# Changing a nanobody against a putative thioredoxin-disulfide reductase

The target is a putative thioredoxin-disulfide reductase from Rosoideae incertae sedis: MGEVWDLQYRVSKRRRSMALAKVQEIVSANPVVIFSERYESYSVCVKQLFFLKLGAPYKAIDLDDESDAIEIHAALAKWTGQMRLPSVFIGGKHIGDCLKTWDLHHEGKLVPLLTEAQVACPLAQVLTESPEDEFPQPTLEKRKSLE

The starting nanobody, numbered sequentially along its chain, is: QVQLVESGGGLVQPGGSLRLSCAASGSIFGMTIRGWYRQAPGKQRELVAHILFFGDADYADSVKGRFTISRDNAKNTVYLQMNSLKPEDTAVYYCNELRYEEHRGSGRWTPVYESWGQGTQVTVSS

Co-folded model of the target and the binder:
Amino acid sequence: MGEVWDLQYRVSKRRRSMALAKVQEIVSANPVVIFSERYESYSVCVKQLFFLKLGAPYKAIDLDDESDAIEIHAALAKWTGQMRLPSVFIGGKHIGDCLKTWDLHHEGKLVPLLTEAQVACPLAQVLTESPEDEFPQPTLEKRKSLE
Amino acid sequence: QVQLVESGGGLVQPGGSLRLSCAASGSIFGMTIRGWYRQAPGKQRELVAHILFFGDADYADSVKGRFTISRDNAKNTVYLQMNSLKPEDTAVYYCNELRYEEHRGSGRWTPVYESWGQGTQVTVSS
Repeated sequence: MGEVWDLQYRVSKRRRSMALAKVQEIVSANPVVIFSERYESYSVCVKQLFFLKLGAPYKAIDLDDESDAIEIHAALAKWTGQMRLPSVFIGGKHIGDCLKTWDLHHEGKLVPLLTEAQVACPLAQVLTESPEDEFPQPTLEKRKSLE
Repeated sequence: QVQLVESGGGLVQPGGSLRLSCAASGSIFGMTIRGWYRQAPGKQRELVAHILFFGDADYADSVKGRFTISRDNAKNTVYLQMNSLKPEDTAVYYCNELRYEEHRGSGRWTPVYESWGQGTQVTVSS
């Protein structure tokens, strides 16, 4: 009983250490990373912000697809202090969940963070208004044509 | 594929109001854009307004301040409140839904379905 528990503990510790290294490598290699669950409402919510509102590229890691989902989630929680998904990273920095990311957008702070990470936001509206650019008709056509 | 049914069109005097409704059958959960387009005789169909699943909306300049798009996700219905109507708003109004699927976390979304309603006539005239 003690030997089995000790083995399970050592295996679990190794898996958590590997998951943290994996997460940090992904975050360092990609300007925008979203750890998410593919069909979960807030995960879709933040993906809408990047794809449909900003036209900004991102990398998503949907935990539904990961065999080590429990370890990844635990690593994220320990590293960032955030238990909830989605967990958003820009330029290697933890931004927050869906609501925080949208709040930054509404405050005009999200696009500058993306610009610092050298991520273009071709659909974003700038603080100086341009009436011709406020409506997303070109944006919708551009998204359709990307495929 | 979602079925879209429009209602609420009609004849109204300049300065009047109409509220269009677009009911959808089936689940709307996912990456979607719902919107209203219009087409006047002899003109190309143009976007009027669109709304994201979580309520973020954008408008054509010609309708800003006069039209409001909204949605009720519990009823799977999108609305277009049209105020201060002008003769140039006369058109057939179509609702639509564009639905995307993501390529396994790539951040690339492919449009997989585009659904259109049958259209509802809005006429602004004395």

All structures and binding outcomes here are computed predictions, not measurements.

## Round 1: Met31Phe + Asp56Ser

What happens when CDR1 gains a ring and CDR2 loses a charge? The variant is a far poorer predicted binder, so the starting design remains the reference. There, binder Met31 lies against target Lys47, Gln48 and Leu52, and binder Asp56 forms a salt bridge with target Lys53. The variant cannot be placed reliably, leaving its contacts unknown.

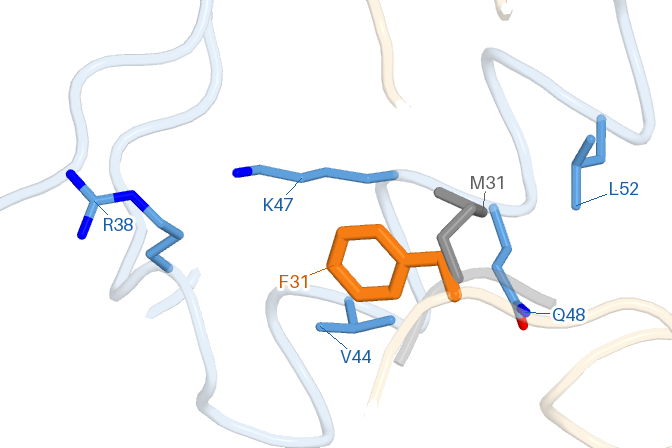
Met31Phe near target Lys47, Gln48 and Leu52, with the old side chain gray, the new one orange and target residues blue. Here and below, any dashes link polar atoms that lie close in one sampled model; the description keeps to bonds found in a majority of the models.

## Round 2: Gly30Arg + Met31Trp + Arg108Tyr

Does a bulkier CDR1 help alongside a CDR3 tyrosine? The combination is computed to be unfavorable. Binder Trp31 meets target Ser41 and Val44 instead of methionine's patch, suggesting it is too large for that spot. Binder Arg30 grazes target Ser41, and binder Tyr108 settles against target Phe51, but the nanobody shifts and its Thr32 loses a backbone hydrogen bond to target Gln48.

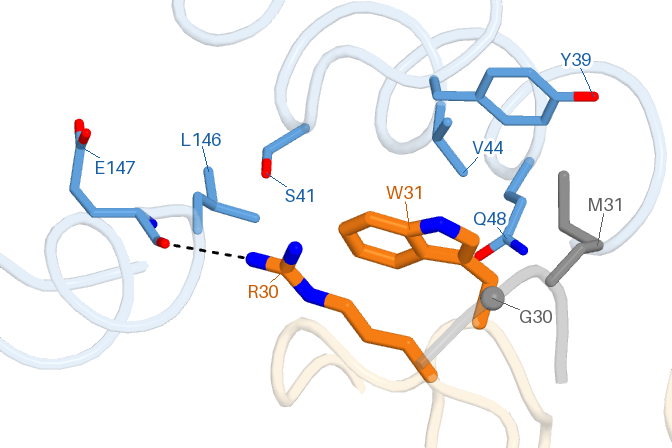
Gly30Arg + Met31Trp near target Ser41, Val44 and Gln48.

## Round 3: Ile33Phe + Gly107Trp + Thr110Tyr

Are more aromatic rings useful in CDR1 and CDR3? Together they make a poorer predicted binder. Binder Phe33 adds contact with target Pro138, and binder Trp107 spreads over target Phe51 and Gly55 through Tyr58. However, the pose moves, binder position 110 leaves target Glu147, and the backbone hydrogen bond between binder Gly105 and target Ala60 breaks. These losses may outweigh the added surface.

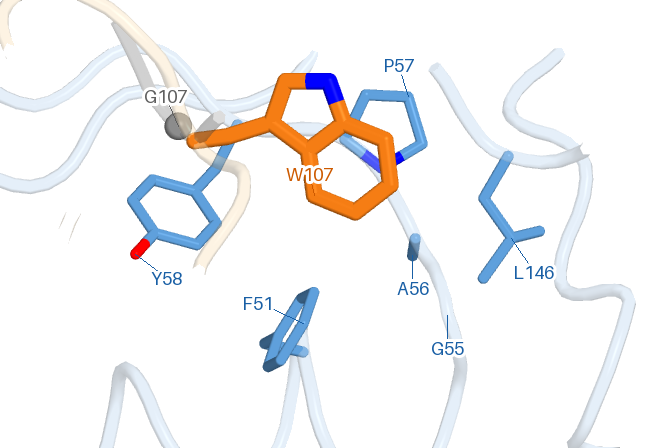
Gly107Trp near target Phe51, Pro57 and Tyr58.

## Round 4: Ile33Val + Asp56Ser + Gly107Pro

What about smaller residues in CDR1 and CDR2, with proline in CDR3? This is a better predicted binder and becomes the reference. Binder Pro107 rests against target Phe51 and Tyr58, which glycine only brushed; its ring may supply nonpolar surface while stiffening the loop. Binder Ser56 replaces the salt bridge to target Lys53 with a hydrogen bond, and binder Val33 eases away from target Leu52.

In the shifted pose, binder Gly30 gains a backbone hydrogen bond to target Gln48, while binder Trp109 loses its bond to target Tyr58. No change earns sole credit, though Asp56Ser's presence here casts suspicion on Met31Phe in round 1.

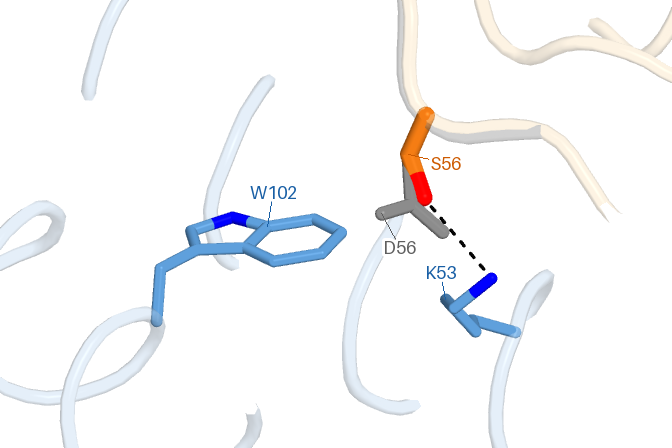
Asp56Ser near target Lys53 and Trp102.

## Round 5: His50Phe + Ser56Arg + Ser106Ala

Can a CDR2 histidine and two serines be replaced together? The set is computed to be strongly unfavorable. In the reference, binder His50 touches target Leu127, while binder Ser56 and Ser106 hydrogen-bond to target Lys53 and the Tyr58 backbone, respectively. Arginine might repel that lysine, but there is no dependable pose to check.

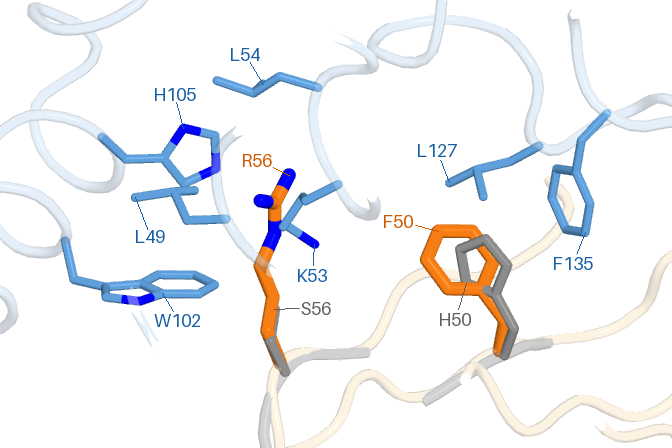
His50Phe + Ser56Arg near target Lys53, Trp102 and Leu127.

## Round 6: Glu102Thr + Pro107Ile + Arg108Lys

How does CDR3 respond to threonine, isoleucine and lysine? A much poorer predicted binder results, with no clear placement. Threonine cannot reproduce binder Glu102's salt bridge to target Lys47, and the proline against target Phe51 and Tyr58 is gone too. Either loss could matter, whereas binder Arg108 only skims target Phe51.

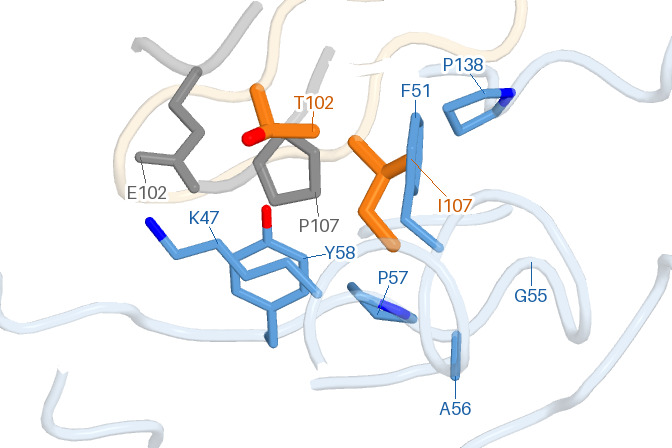
Glu102Thr + Pro107Ile near target Lys47, Phe51 and Tyr58.

## Round 7: Val33Thr + Asp58Glu + Arg108Glu

What do a CDR1 hydroxyl, a longer CDR2 acid and a CDR3 charge reversal do? They are computed to be roughly neutral, and the reference stays. As the pose shifts, binder Glu58 lacks aspartate's salt bridge to target Lys53, but binder Thr33 and Phe29 gain contact with target Leu52 and Ser41, perhaps compensating. Binder position 108 remains peripheral.

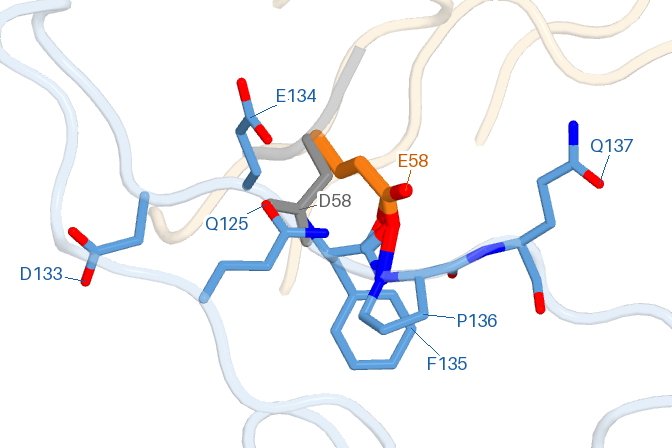
Asp58Glu near target Gln125 and Asp133.

## Round 8: His50Leu + Phe53Gln + Tyr59Met

Suppose CDR2 trades three rings for open chains? The trade is computed to be highly unfavorable and yields no trustworthy pose. In the reference, binder His50 leans on target Leu127, while binder Phe53 and Tyr59 only graze target Gln48 and Leu127. Such modest contacts do not explain so large a drop.

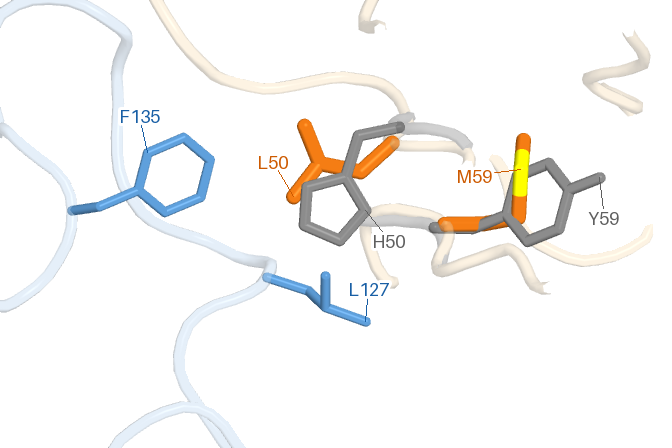
His50Leu + Tyr59Met near target Leu127 and Phe135.

## Round 9: Val33Ile + Arg99Thr + Pro107Gly

What if two starting residues return and CDR3 drops an arginine? The result is a poorer predicted binder. Binder Ile33 regains target Leu52, but binder Gly107 scarcely reaches target Phe51 and Tyr58, and the altered pose breaks binder Gly30's bond to target Gln48. This supports a role for proline, although binder position 99, without steady contact in either design, could act indirectly.

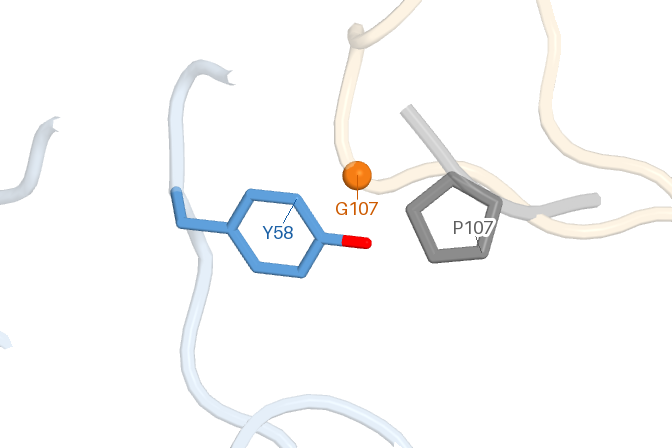
Pro107Gly near target Tyr58.

## Round 10: Phe29Leu + Tyr59Asn + Pro107Gln

How does removing a ring from each CDR turn out? It gives a far poorer predicted binder whose position is uncertain. In the reference, binder Phe29 sits against target Tyr39 and Val44, and binder Pro107 against target Phe51 and Tyr58; binder Tyr59 makes little contact. Smaller leucine and polar glutamine may cover these nonpolar surfaces less well.

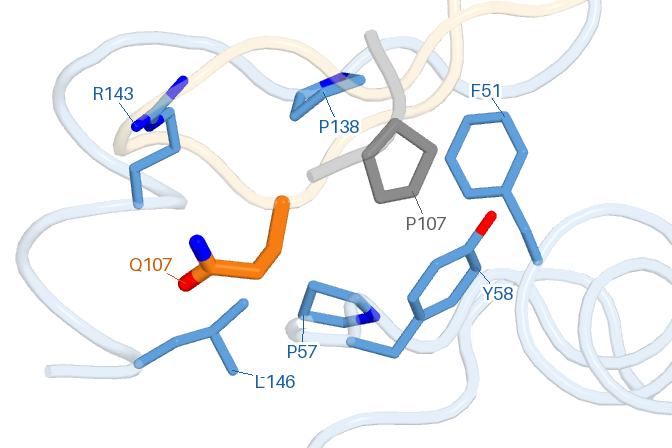
Pro107Gln near target Phe51, Pro57 and Tyr58.

## Round 11: His50Val + Trp109Phe

Do smaller hydrophobic residues suit these CDR2 and CDR3 sites? The pair is computed to be very unfavorable. Binder Trp109 spans target Phe51, Gly55 and Pro122 in the reference, and binder His50 meets target Leu127. The replacements may lack the reach, though no reliable structure shows this.

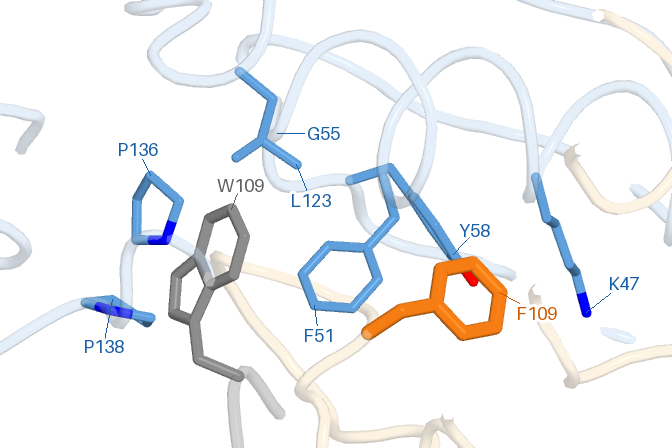
Trp109Phe near target Phe51, Gly55 and Leu123.

## Round 12: Arg104Leu + Ser106Arg

What follows from moving an arginine two places along CDR3? The variant is a better predicted binder and takes over as the reference. Binder position 104 keeps its backbone hydrogen bond to target Lys59. Binder Arg106 exchanges serine's bond to the target Tyr58 backbone for one to target Asn30, and lies along target Lys59 despite their like charges. These gains may offset the target Leu127 contacts that binder Leu47 and His50 lose as the pose shifts, but neither change is tested alone.

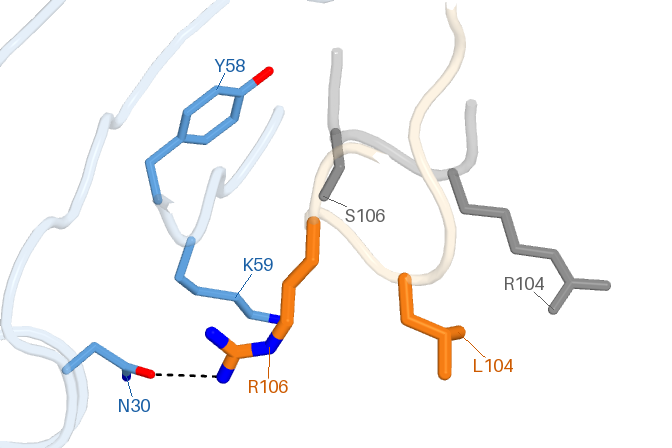
Arg104Leu + Ser106Arg near target Asn30, Tyr58 and Lys59.

## Round 13: His50Arg + Ser56Gln

Does CDR2 benefit from longer polar side chains? They produce a much poorer predicted binder without a settled pose. In the reference, binder His50 has no steady contact, while binder Ser56 bonds to target Lys53 and touches target Trp102. Glutamine may crowd that site, or arginine's charge may be unwelcome nearby.

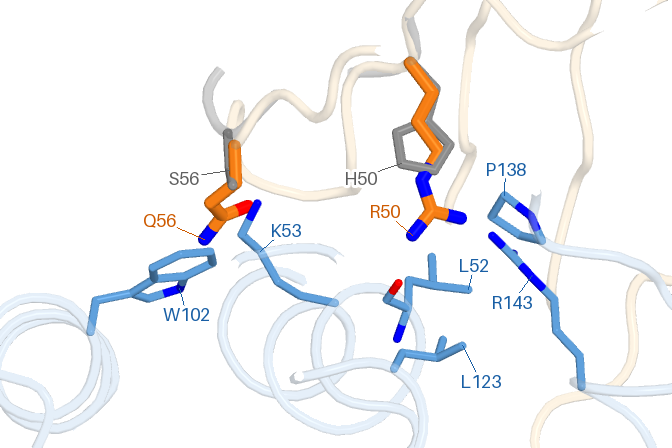
His50Arg + Ser56Gln near target Lys53, Trp102 and Arg143.

## Round 14: Phe54Leu + Tyr100Phe + Arg108Gly

And if side chains are trimmed across CDR2 and CDR3? This is computed to be strongly unfavorable, with the pose unresolved. Binder Phe54 covers target Ser41 and Cys45 in the reference, and binder Tyr100 contacts target Phe51 and Leu52 while hydrogen-bonding to target Arg143. Losing the first residue's ring or the second's hydroxyl could be costly, and glycine might loosen CDR3.

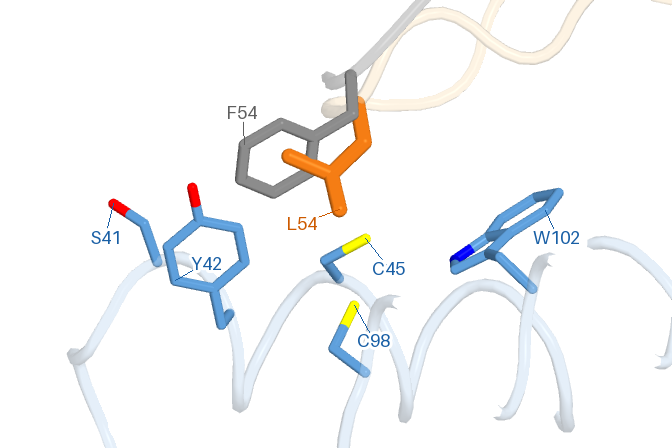
Phe54Leu near target Ser41, Cys45 and Trp102.

## Round 15: Phe29Leu + Met31Val

How do branched aliphatic residues fare in CDR1? The variant is a far poorer predicted binder, so the reference holds. There, binder Phe29 contacts target Ser41 and Val44, and binder Met31 reaches target Lys47, Gln48, Phe51 and Leu52. Shorter side chains plausibly leave gaps along this helix, although the variant's placement is too uncertain to tell.

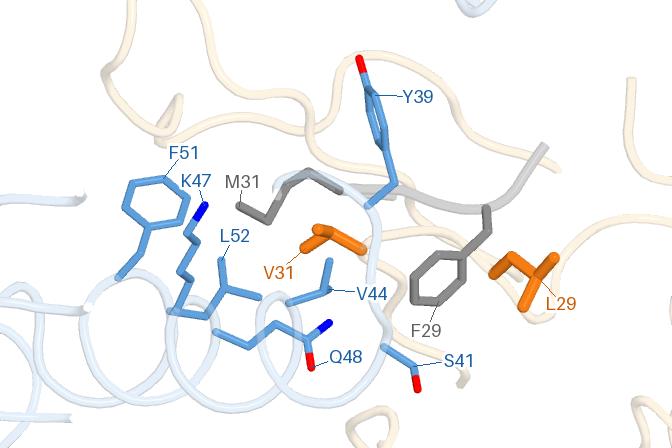
Phe29Leu + Met31Val near target Val44, Gln48 and Phe51.

## What this target wants from a binder

The best design comes from round 12 and carries Ile33Val + Asp56Ser + Arg104Leu + Ser106Arg + Gly107Pro. It is a far better predicted binder than the start, with an interface modelled at moderate confidence.

Its sequence is: QVQLVESGGGLVQPGGSLRLSCAASGSIFGMTVRGWYRQAPGKQRELVAHILFFGSADYADSVKGRFTISRDNAKNTVYLQMNSLKPEDTAVYYCNELRYEEHLGRPRWTPVYESWGQGTQVTVSS

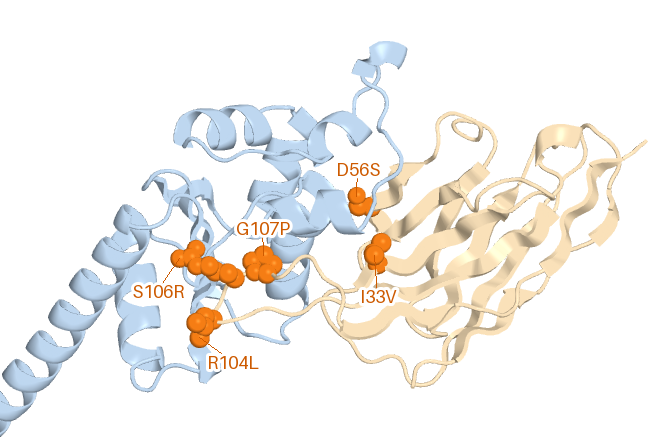
The final complex, with the target pale blue, the binder pale orange and changed side chains as orange spheres.

The predictions favor nonpolar cover for the target helix from Ser41 to Leu52: aromatic residues at binder positions 29, 54, 100 and 109, flexible methionine at 31 and compact proline at 107. Around this core they favor polar partners, with binder Ser56 and Asp58 facing target Lys53, binder Glu102 facing target Arg38 and Lys47, and binder Arg106 reaching target Asn30. Backbone hydrogen bonds tie CDR1 to target Gln48 and CDR3 to target Lys59 and Ala60.

The predictions disfavor bulk that displaces those backbone bonds, shrinking the aromatic contacts, replacing binder Met31 or His50, and long side chains at binder position 56. Because every round combines changes, each single-position preference remains an inference.